Interviewer: The target is an MFS transporter from Gordonia bronchialis, possibly just one domain of it: MIFEPEPDDGPVEVSATYRVAEERHDEFLDAMAAVARSRRRTGARNWRLYRSGDEPDRFVEQFIVSSWSEYRRQHRDRWTSYDHDNVARVLAMTGSGEPDEEHLFTTDVR

The starting design is an 80-residue minibinder: HYWTEGFTREEREEILAILEEILEVARRKGKATEEDIEAILRRAEGRVPPRVIEAVRDYFGPYPEKEYEYFVRILRELLA

Predicted starting complex, target first:
């Protein structure tokens, strides 16, 4: 995180990128269904999973949370052990073990 | 916003009843599977609004019994 958002800044669009070997795609998609439920239950809207047309092993989940404080509360206050296990299962398939996340806030155009 | 804010009191009560059915299956079997949950939801079709069915599908999966106890307790508290 490069700048300090205010707690009520939002909406926040969150993107997480995963690179998954082809032989694990089916397992990854099953695991991502569980992650989607975890995110929706804890405050995410408009959850989508994308597969890159340019890089076929790259997947991106995207979702919106109403504010920065709601996003931070998602993990700290609302996730159960099973929710954490679901994400850990996905990360284990990526080879890096860490999510590649971006947190995007709307900005004005001219 | 917690997911409950998008639902009326009546809808929350209907969701709670479904979670209680899932919890009962989990208590009896050790865990309610995806198939168990879908069977419960199919029986509820036509008796609750479709958005209640969708909510259960979107937010709840084959969580362990103790986590369903927690979900039920929280929703009961919100409805009290």
């Amino acid at each position: 995180m490069i700048f300090e958002p205010e707690p009520d800044d939002g909406p926040v669009e969150v993107s997480a990128t995963y690179r998954v070997a082809e032989e694990r795609h089916d397992e990854f998609l099953d695991a991502m269904a569980a992650v989607a439920r975890s995110r929706r239950r804890t405050g995410a809207r408009n959850w989508r999973l994308y597969r890159s047309g340019d890089e076929p092993d790259r997947f991106v989940e995207q979702f919106i949370v109403s504010s920065w404080s709601e996003y931070r509360r998602q993990h700290r206050d609302r996730w159960t052990s099973y929710d954490h296990d679901n994400v850990a299962r996905v990360l284990a398939m990526t080879g890096s073990g860490e999510p590649d996340e971006e947190h995007l806030f709307t900005t004005d155009v001219r | 916003h917690y997911w409950t804010e998008g639902f009326t009191r009546e809808e929350r009560e209907e969701i709670l009843a479904i979670l209680e059915e899932i919890l009962e299956v989990a208590r009896r079997k050790g865990k309610a599977t995806e198939e168990d949950i879908e069977a419960i939801l199919r029986r509820a079709e036509g008796r609750v609004p479709p958005r209640v069915i969708e909510a259960v599908r979107d937010y709840f999966g084959p969580y362990p019994e103790k986590e369903y106890e927690y979900f039920v307790r929280i929703l009961r508290e919100l409805l009290a």

How does it sit?

Designer: Its Trp3, Tyr59, Phe60 and Phe71 gather around the target's helical Arg41, with Tyr59 also against Arg40, while its Glu34 forms a salt bridge with the target's Arg37. Binder Tyr63 and Pro64, in a loop, and Glu67, Tyr70 and Phe71, in helix 4, cover the target's Thr80, Tyr82 and Asp83. The binder's N-terminus reaches target Glu70 and Arg78. Every structure and change in binding here is computed, not measured.

Interviewer: How does p.Glu67Asp compare with the starting design?

Designer: It is predicted to bind far better, and is carried forward. The shorter acid keeps its hydrogen bond and packing with target Thr80 but gives up Tyr82. Binder Tyr63 gains a hydrogen bond to target Arg41 and packs against Asp83, so the shorter reach may let the neighbouring loop settle.

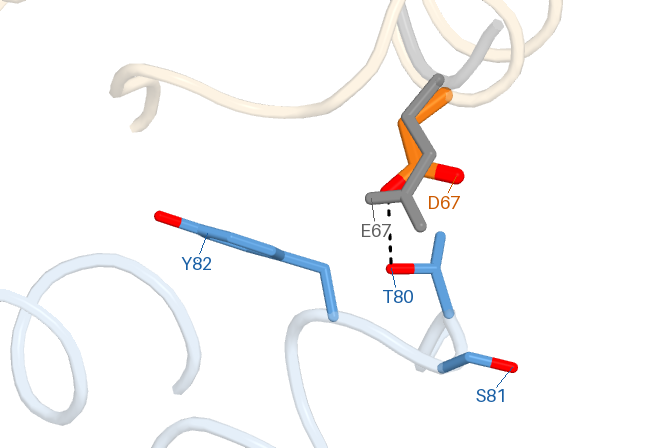
p.Glu67Asp near Thr80, Ser81 and Tyr82, with the old side chain gray, the new one orange and target residues blue. Each close-up shows one of several predicted models, with close polar atoms joined by dashes; the text counts only contacts that most of the models share.

Interviewer: Evaluate p.Tyr70Gln: better, worse or equivalent?

Designer: A worse binder, by prediction. The tyrosine lies against target Thr80 and hydrogen-bonds to the backbone of Asp77. Glutamine holds neither contact, probably lacking the ring's reach and flat surface.

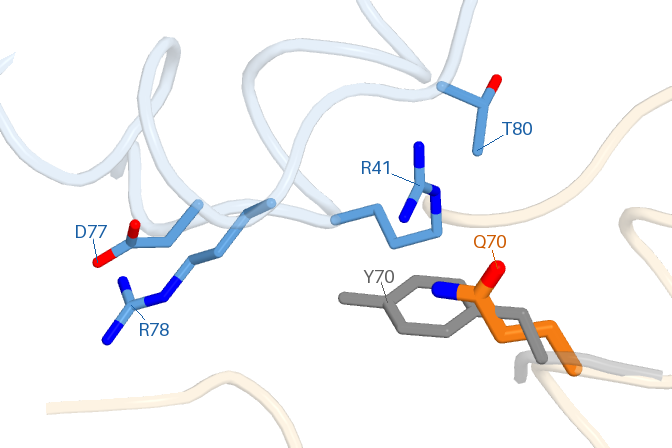
p.Tyr70Gln with target Arg41, Asp77, Arg78 and Thr80.

Interviewer: Does binding rise after p.Asp58Tyr + p.Tyr59Trp + p.Asp67Tyr?

Designer: No, predicted binding falls steeply, and no reliable complex emerges. Larger aromatics replace the helix 3 residues facing target Arg40 and Arg41, and the aspartate bonded to Thr80. Crowding is plausible, but I cannot single out one mutation.

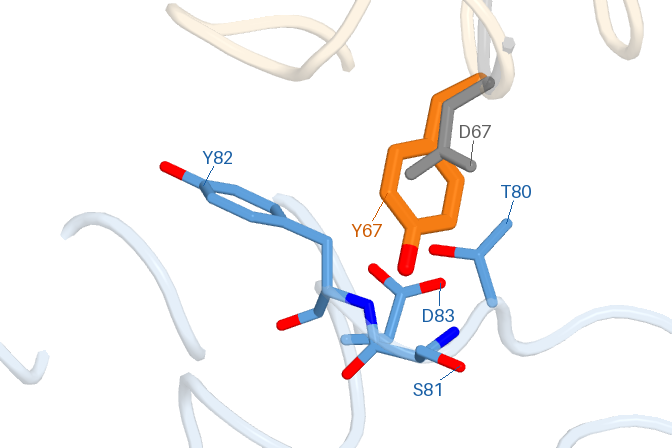
p.Asp67Tyr laid onto the earlier pose, by target Thr80, Tyr82 and Asp83.

Interviewer: How does p.Glu34His + p.Pro64Arg + p.Phe71Thr compare with the best design so far?

Designer: It falls far short in the prediction, with its placement uncertain. It removes the acid paired with target Arg37, the proline against Tyr82 and the ring against Arg41. Any of those losses could matter.

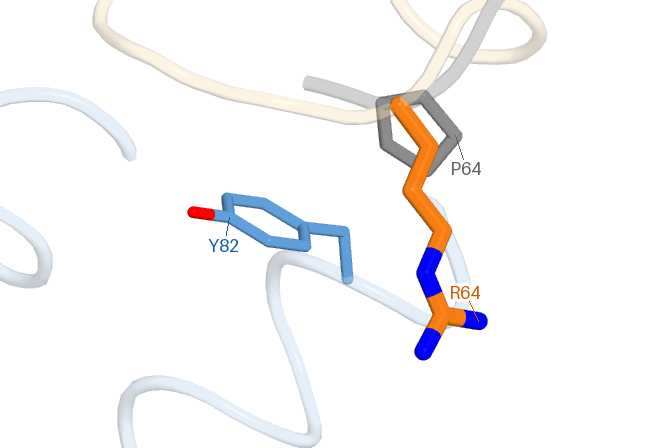
p.Pro64Arg laid onto the earlier pose, beside target Tyr82.

Interviewer: What is the verdict on p.Gly61Tyr?

Designer: A much worse predicted binder, with no dependable docking. This loop glycine only grazes target Arg37. There may be no room for a ring, or the loop may need glycine's backbone freedom.

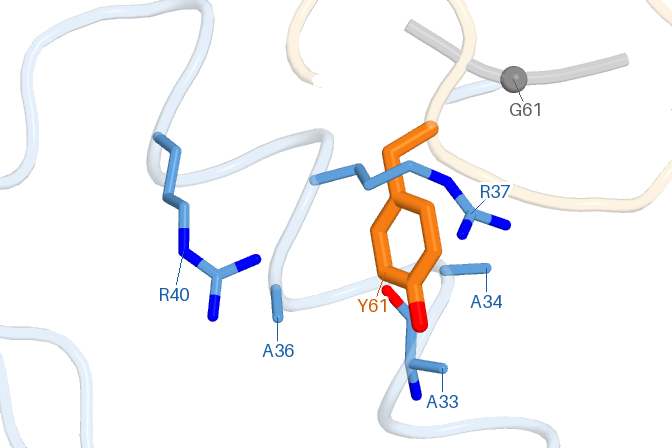
p.Gly61Tyr laid onto the earlier pose, near target Ala36, Arg37 and Arg40.

Interviewer: Does p.Tyr59Ser raise binding?

Designer: Yes, it rises in the model, and we keep the serine. Tyrosine packs against both Arg40 and Arg41 of the target; serine touches only Arg41. The backbone of binder Asp58 now hydrogen-bonds to Arg40, so that arginine seems better served by a polar partner than by the ring.

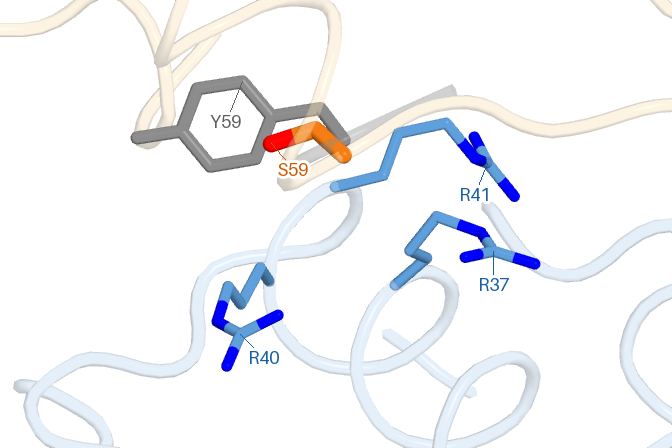
p.Tyr59Ser facing target Arg37, Arg40 and Arg41.

Interviewer: Where does p.Tyr2Leu stand against the best design so far?

Designer: The predictions match closely, so tyrosine stays. Leucine only brushes target Arg78, where the ring rested, but the backbone of binder His1 gains a hydrogen bond to that arginine, perhaps compensating.

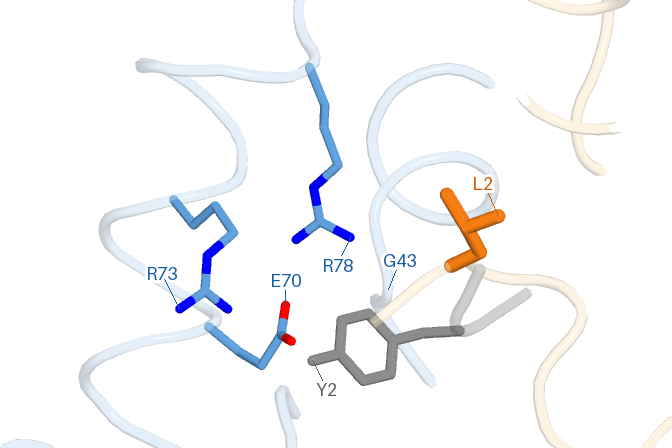
p.Tyr2Leu among target Gly43, Glu70, Arg73 and Arg78.

Interviewer: Is p.Trp3Tyr + p.Asp67Asn better, worse or equivalent?

Designer: Far worse, as modelled, and it finds no convincing position. The binder has a smaller ring where it met target Arg41 and a neutral amide where its acid met Thr80. This step cannot separate the two effects.

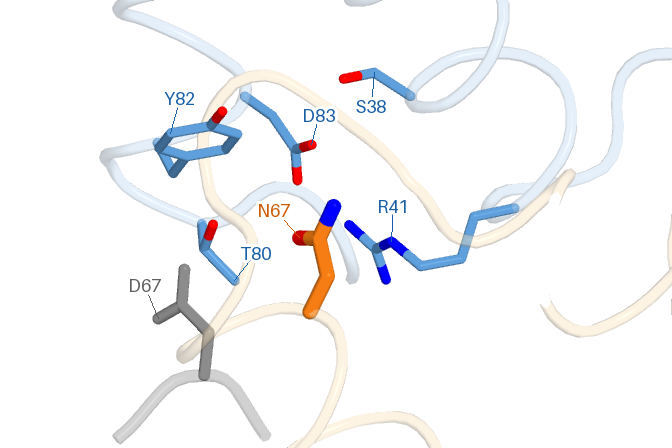
p.Asp67Asn laid onto the earlier pose, near target Arg41, Thr80 and Tyr82.

Interviewer: Does binding go up with p.Trp3Tyr + p.Val52Ala?

Designer: Yes, it is predicted to, and both are retained. Tyrosine packs against target Arg41 as tryptophan did, and position 52 in helix 3 has no lasting target contact either way, so the contacts don't explain the gain. Since Tyr3 is tolerated here, suspicion for the previous step shifts toward binder Asn67.

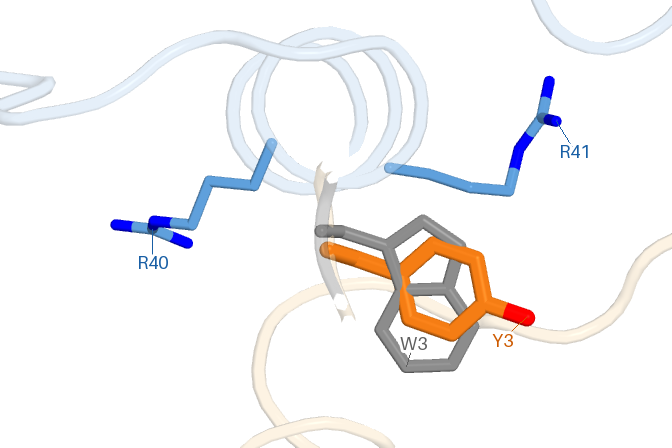
p.Trp3Tyr beside target Arg40 and Arg41.

Interviewer: How does p.Arg12Lys compare?

Designer: Predicted affinity is about level, and we keep arginine. This helix 1 swap preserves the charge and lies away from the target. A backbone hydrogen bond appears between binder Phe60 and target Arg37, without evident benefit.

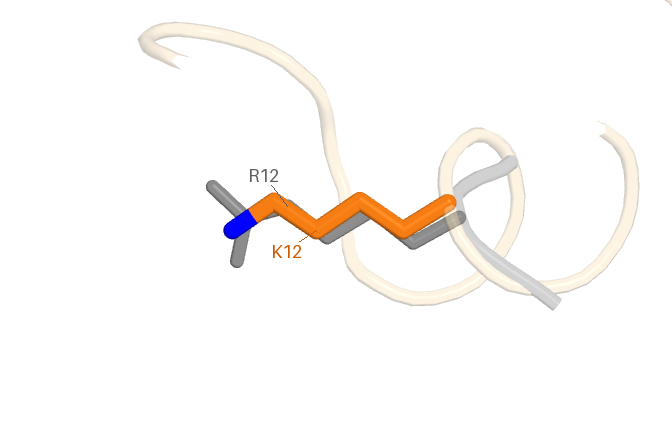
p.Arg12Lys, with no target residue close enough to draw.

Interviewer: Evaluate p.Arg57Lys + p.Ser59Ala + p.Pro64Ser.

Designer: A worse binder in the model. Lys57 skims target Arg37 as the arginine did, Ala59 adds packing on Arg40, and Ser64 loses the proline's contact with Tyr82. Binder Tyr63 gains packing on target Arg41 and Thr80, but binder Asp67 loses its hydrogen bond to Thr80. A less rigid loop might be responsible, though no mutation is isolated.

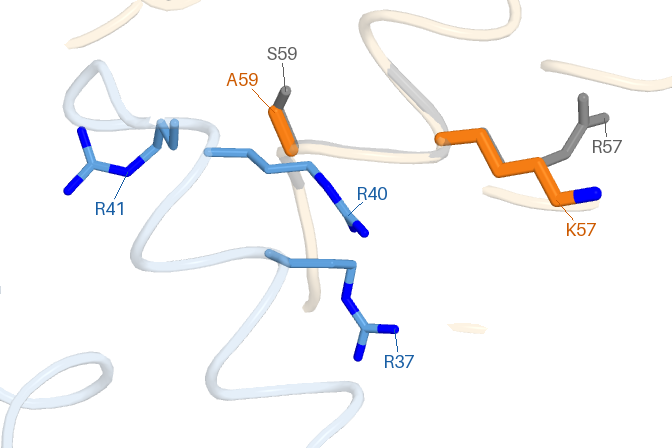
p.Ser59Ala and p.Arg57Lys near target Arg37, Arg40 and Arg41.

Interviewer: Does binding rise with p.Pro49Ser + p.Ser59Tyr + p.Asp67Glu?

Designer: No, the prediction drops sharply. Loop position 49 stays off the target. Glu67 keeps target Thr80 and adds hydrogen bonds to the backbone of Ser81 and Tyr82, while Tyr59 returns to Arg40, which loses its bond to binder Asp58. This reverses two earlier gains, and the added contacts do not make up for it.

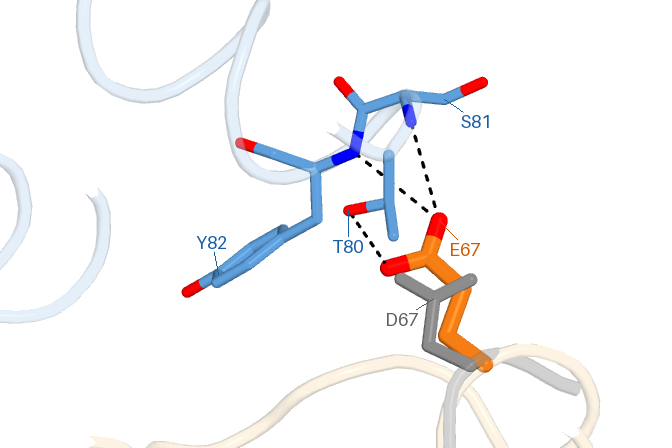
p.Asp67Glu beside target Thr80, Ser81 and Tyr82.

Interviewer: How does p.Ile22Val + p.Ser59Tyr + p.Arg73Glu measure up to the best design so far?

Designer: It falls well short in predicted affinity. Binder positions 22 and 73, in helices 1 and 4, make no steady target contact, though they could affect the fold. Tyr59 again lies against target Arg40 and the bond from binder Asp58 again disappears, making the tyrosine the likeliest cause.

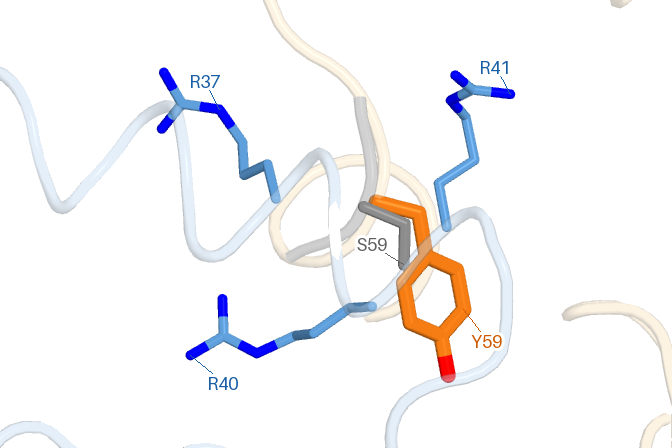
p.Ser59Tyr facing target Arg37, Arg40 and Arg41.

Interviewer: Better, worse or equivalent for p.His1Glu + p.Thr33Ser + p.Ile40Val?

Designer: A better predicted binder, so all three go forward. Histidine hardly reaches target Arg78, whereas glutamate forms a salt bridge with it. Binder Tyr70 also regains its hydrogen bond to the target's Asp77 backbone. Binder positions 33 and 40 stay off the interface, so the charge pair is an appealing explanation, although it is not tested alone.

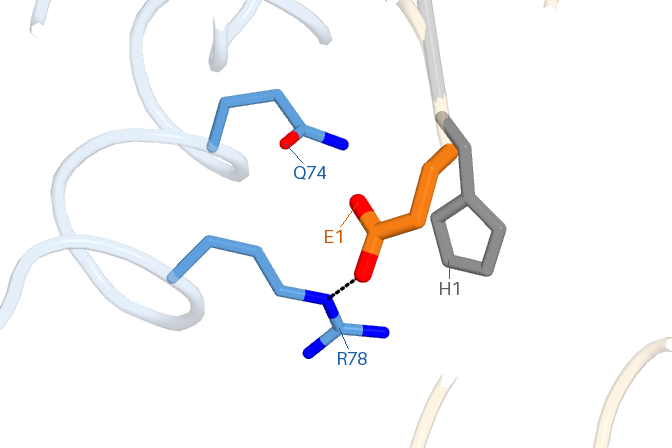
p.His1Glu near target Gln74 and Arg78.

Interviewer: Does p.Phe71Leu increase binding?

Designer: No, computed binding falls heavily, leaving no trustworthy pose. The phenylalanine packs against target Arg41 and Thr80. Leucine is hydrophobic too, so the ring's size and flat face probably matter.

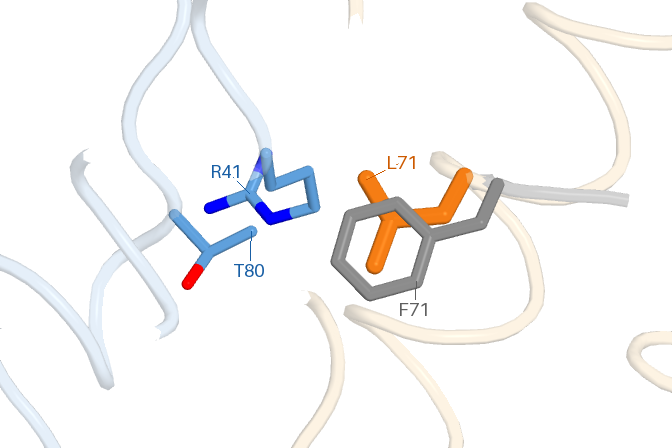
p.Phe71Leu with target Arg41 and Thr80.

Interviewer: How does p.Phe60Asp fare?

Designer: It is predicted to fall far short, with no well-defined complex. This loop ring rests on target Arg41. An acid might seem a natural partner for arginine, but the position apparently needs nonpolar packing more than an opposite charge.

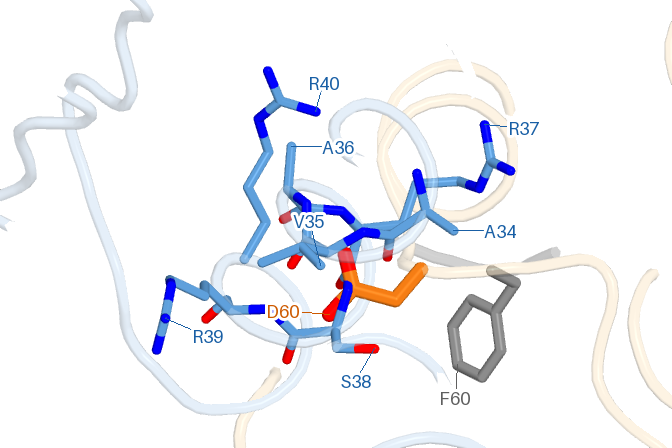
p.Phe60Asp laid onto the earlier pose, near target Arg37, Ser38 and Arg40.

Interviewer: Evaluate p.Gly61Tyr + p.Asp67Ser + p.Tyr70Gln.

Designer: Much worse by prediction, and its docking is unresolved. It puts a ring by target Arg37 and replaces two residues holding Thr80. The mutations at 61 and 70 each hurt alone, so this says little about serine at 67.

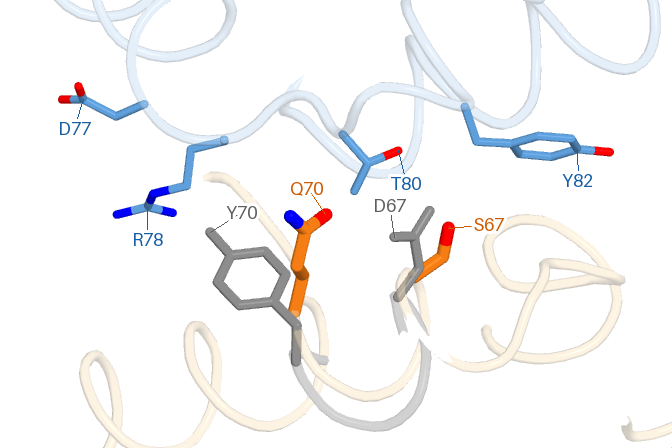
p.Tyr70Gln and p.Asp67Ser near target Asp77, Arg78, Thr80 and Tyr82.

Interviewer: Does binding rise after p.Ser59His?

Designer: No, it falls in the model. Histidine keeps target Arg41 and adds packing on Arg40. The binder's N-terminus also rearranges: Glu1 bonds to target Ser66, and Tyr2 leaves target Gly43 and Glu70 for Arg41. Tyrosine, alanine and histidine at 59 all press on Arg40 in weaker predicted designs, hinting that this contact is unhelpful whatever the residue's size.

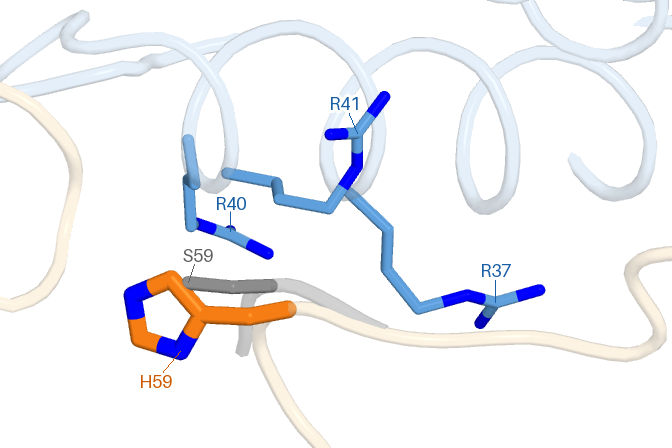
p.Ser59His facing target Arg37, Arg40 and Arg41.

Interviewer: How does p.Pro62Asn compare with the best design so far?

Designer: It trails badly in the prediction and cannot be placed reliably. The proline packs against target Tyr82. Asparagine offers less nonpolar surface and probably loosens the loop carrying binder Phe60 and Tyr63.

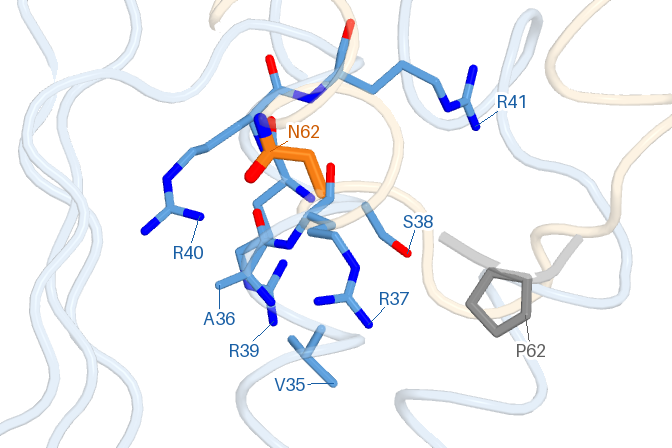
p.Pro62Asn laid onto the earlier pose, with target Arg37, Arg40 and Arg41.

Interviewer: Which design comes out best overall?

Designer: The one carrying p.His1Glu + p.Trp3Tyr + p.Thr33Ser + p.Ile40Val + p.Val52Ala + p.Tyr59Ser + p.Glu67Asp. It is predicted to bind far better than the start, with a confidently modelled interface.

Its sequence is: EYYTEGFTREEREEILAILEEILEVARRKGKASEEDIEAVLRRAEGRVPPRAIEAVRDSFGPYPEKDYEYFVRILRELLA

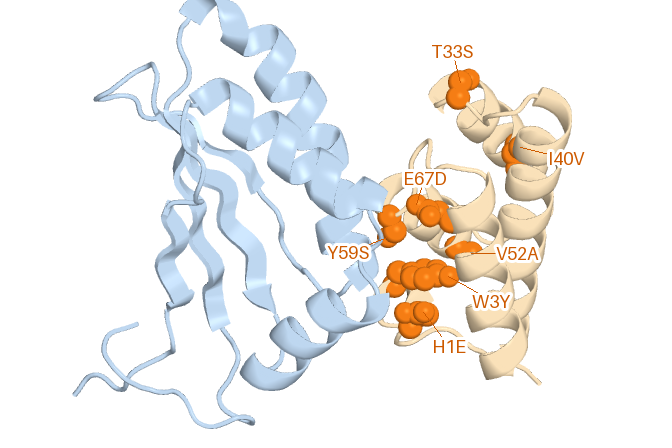
The final complex, with the target pale blue, the binder pale orange and side chains that differ from the start as orange spheres.

Interviewer: What does this target want from a binder?

Designer: The predictions favor aromatic rings around the target's Arg41, especially the binder's Phe60 and Phe71, with tyrosine or tryptophan at 3. At binder position 59 they favor serine, which leaves target Arg40 to the backbone of binder Asp58.

At target Thr80, they favor a short acid, binder Asp67, alongside Tyr70, which also reaches the target's Asp77 backbone. The binder loop of Gly61, Pro62, Tyr63 and Pro64 seems best left intact to cover target Tyr82 and Asp83. Acids at binder positions 1 and 34 pair with target Arg78 and Arg37, though neither contribution is isolated.

The predictions argue against losing the rings at binder positions 60, 70 or 71, putting bulk at 59 or 61, replacing Pro62, or lengthening the acid at 67. Extra contacts alone are a poor guide: the clearest predicted gains come from smaller side chains that give up a contact while a neighbour forms a hydrogen bond.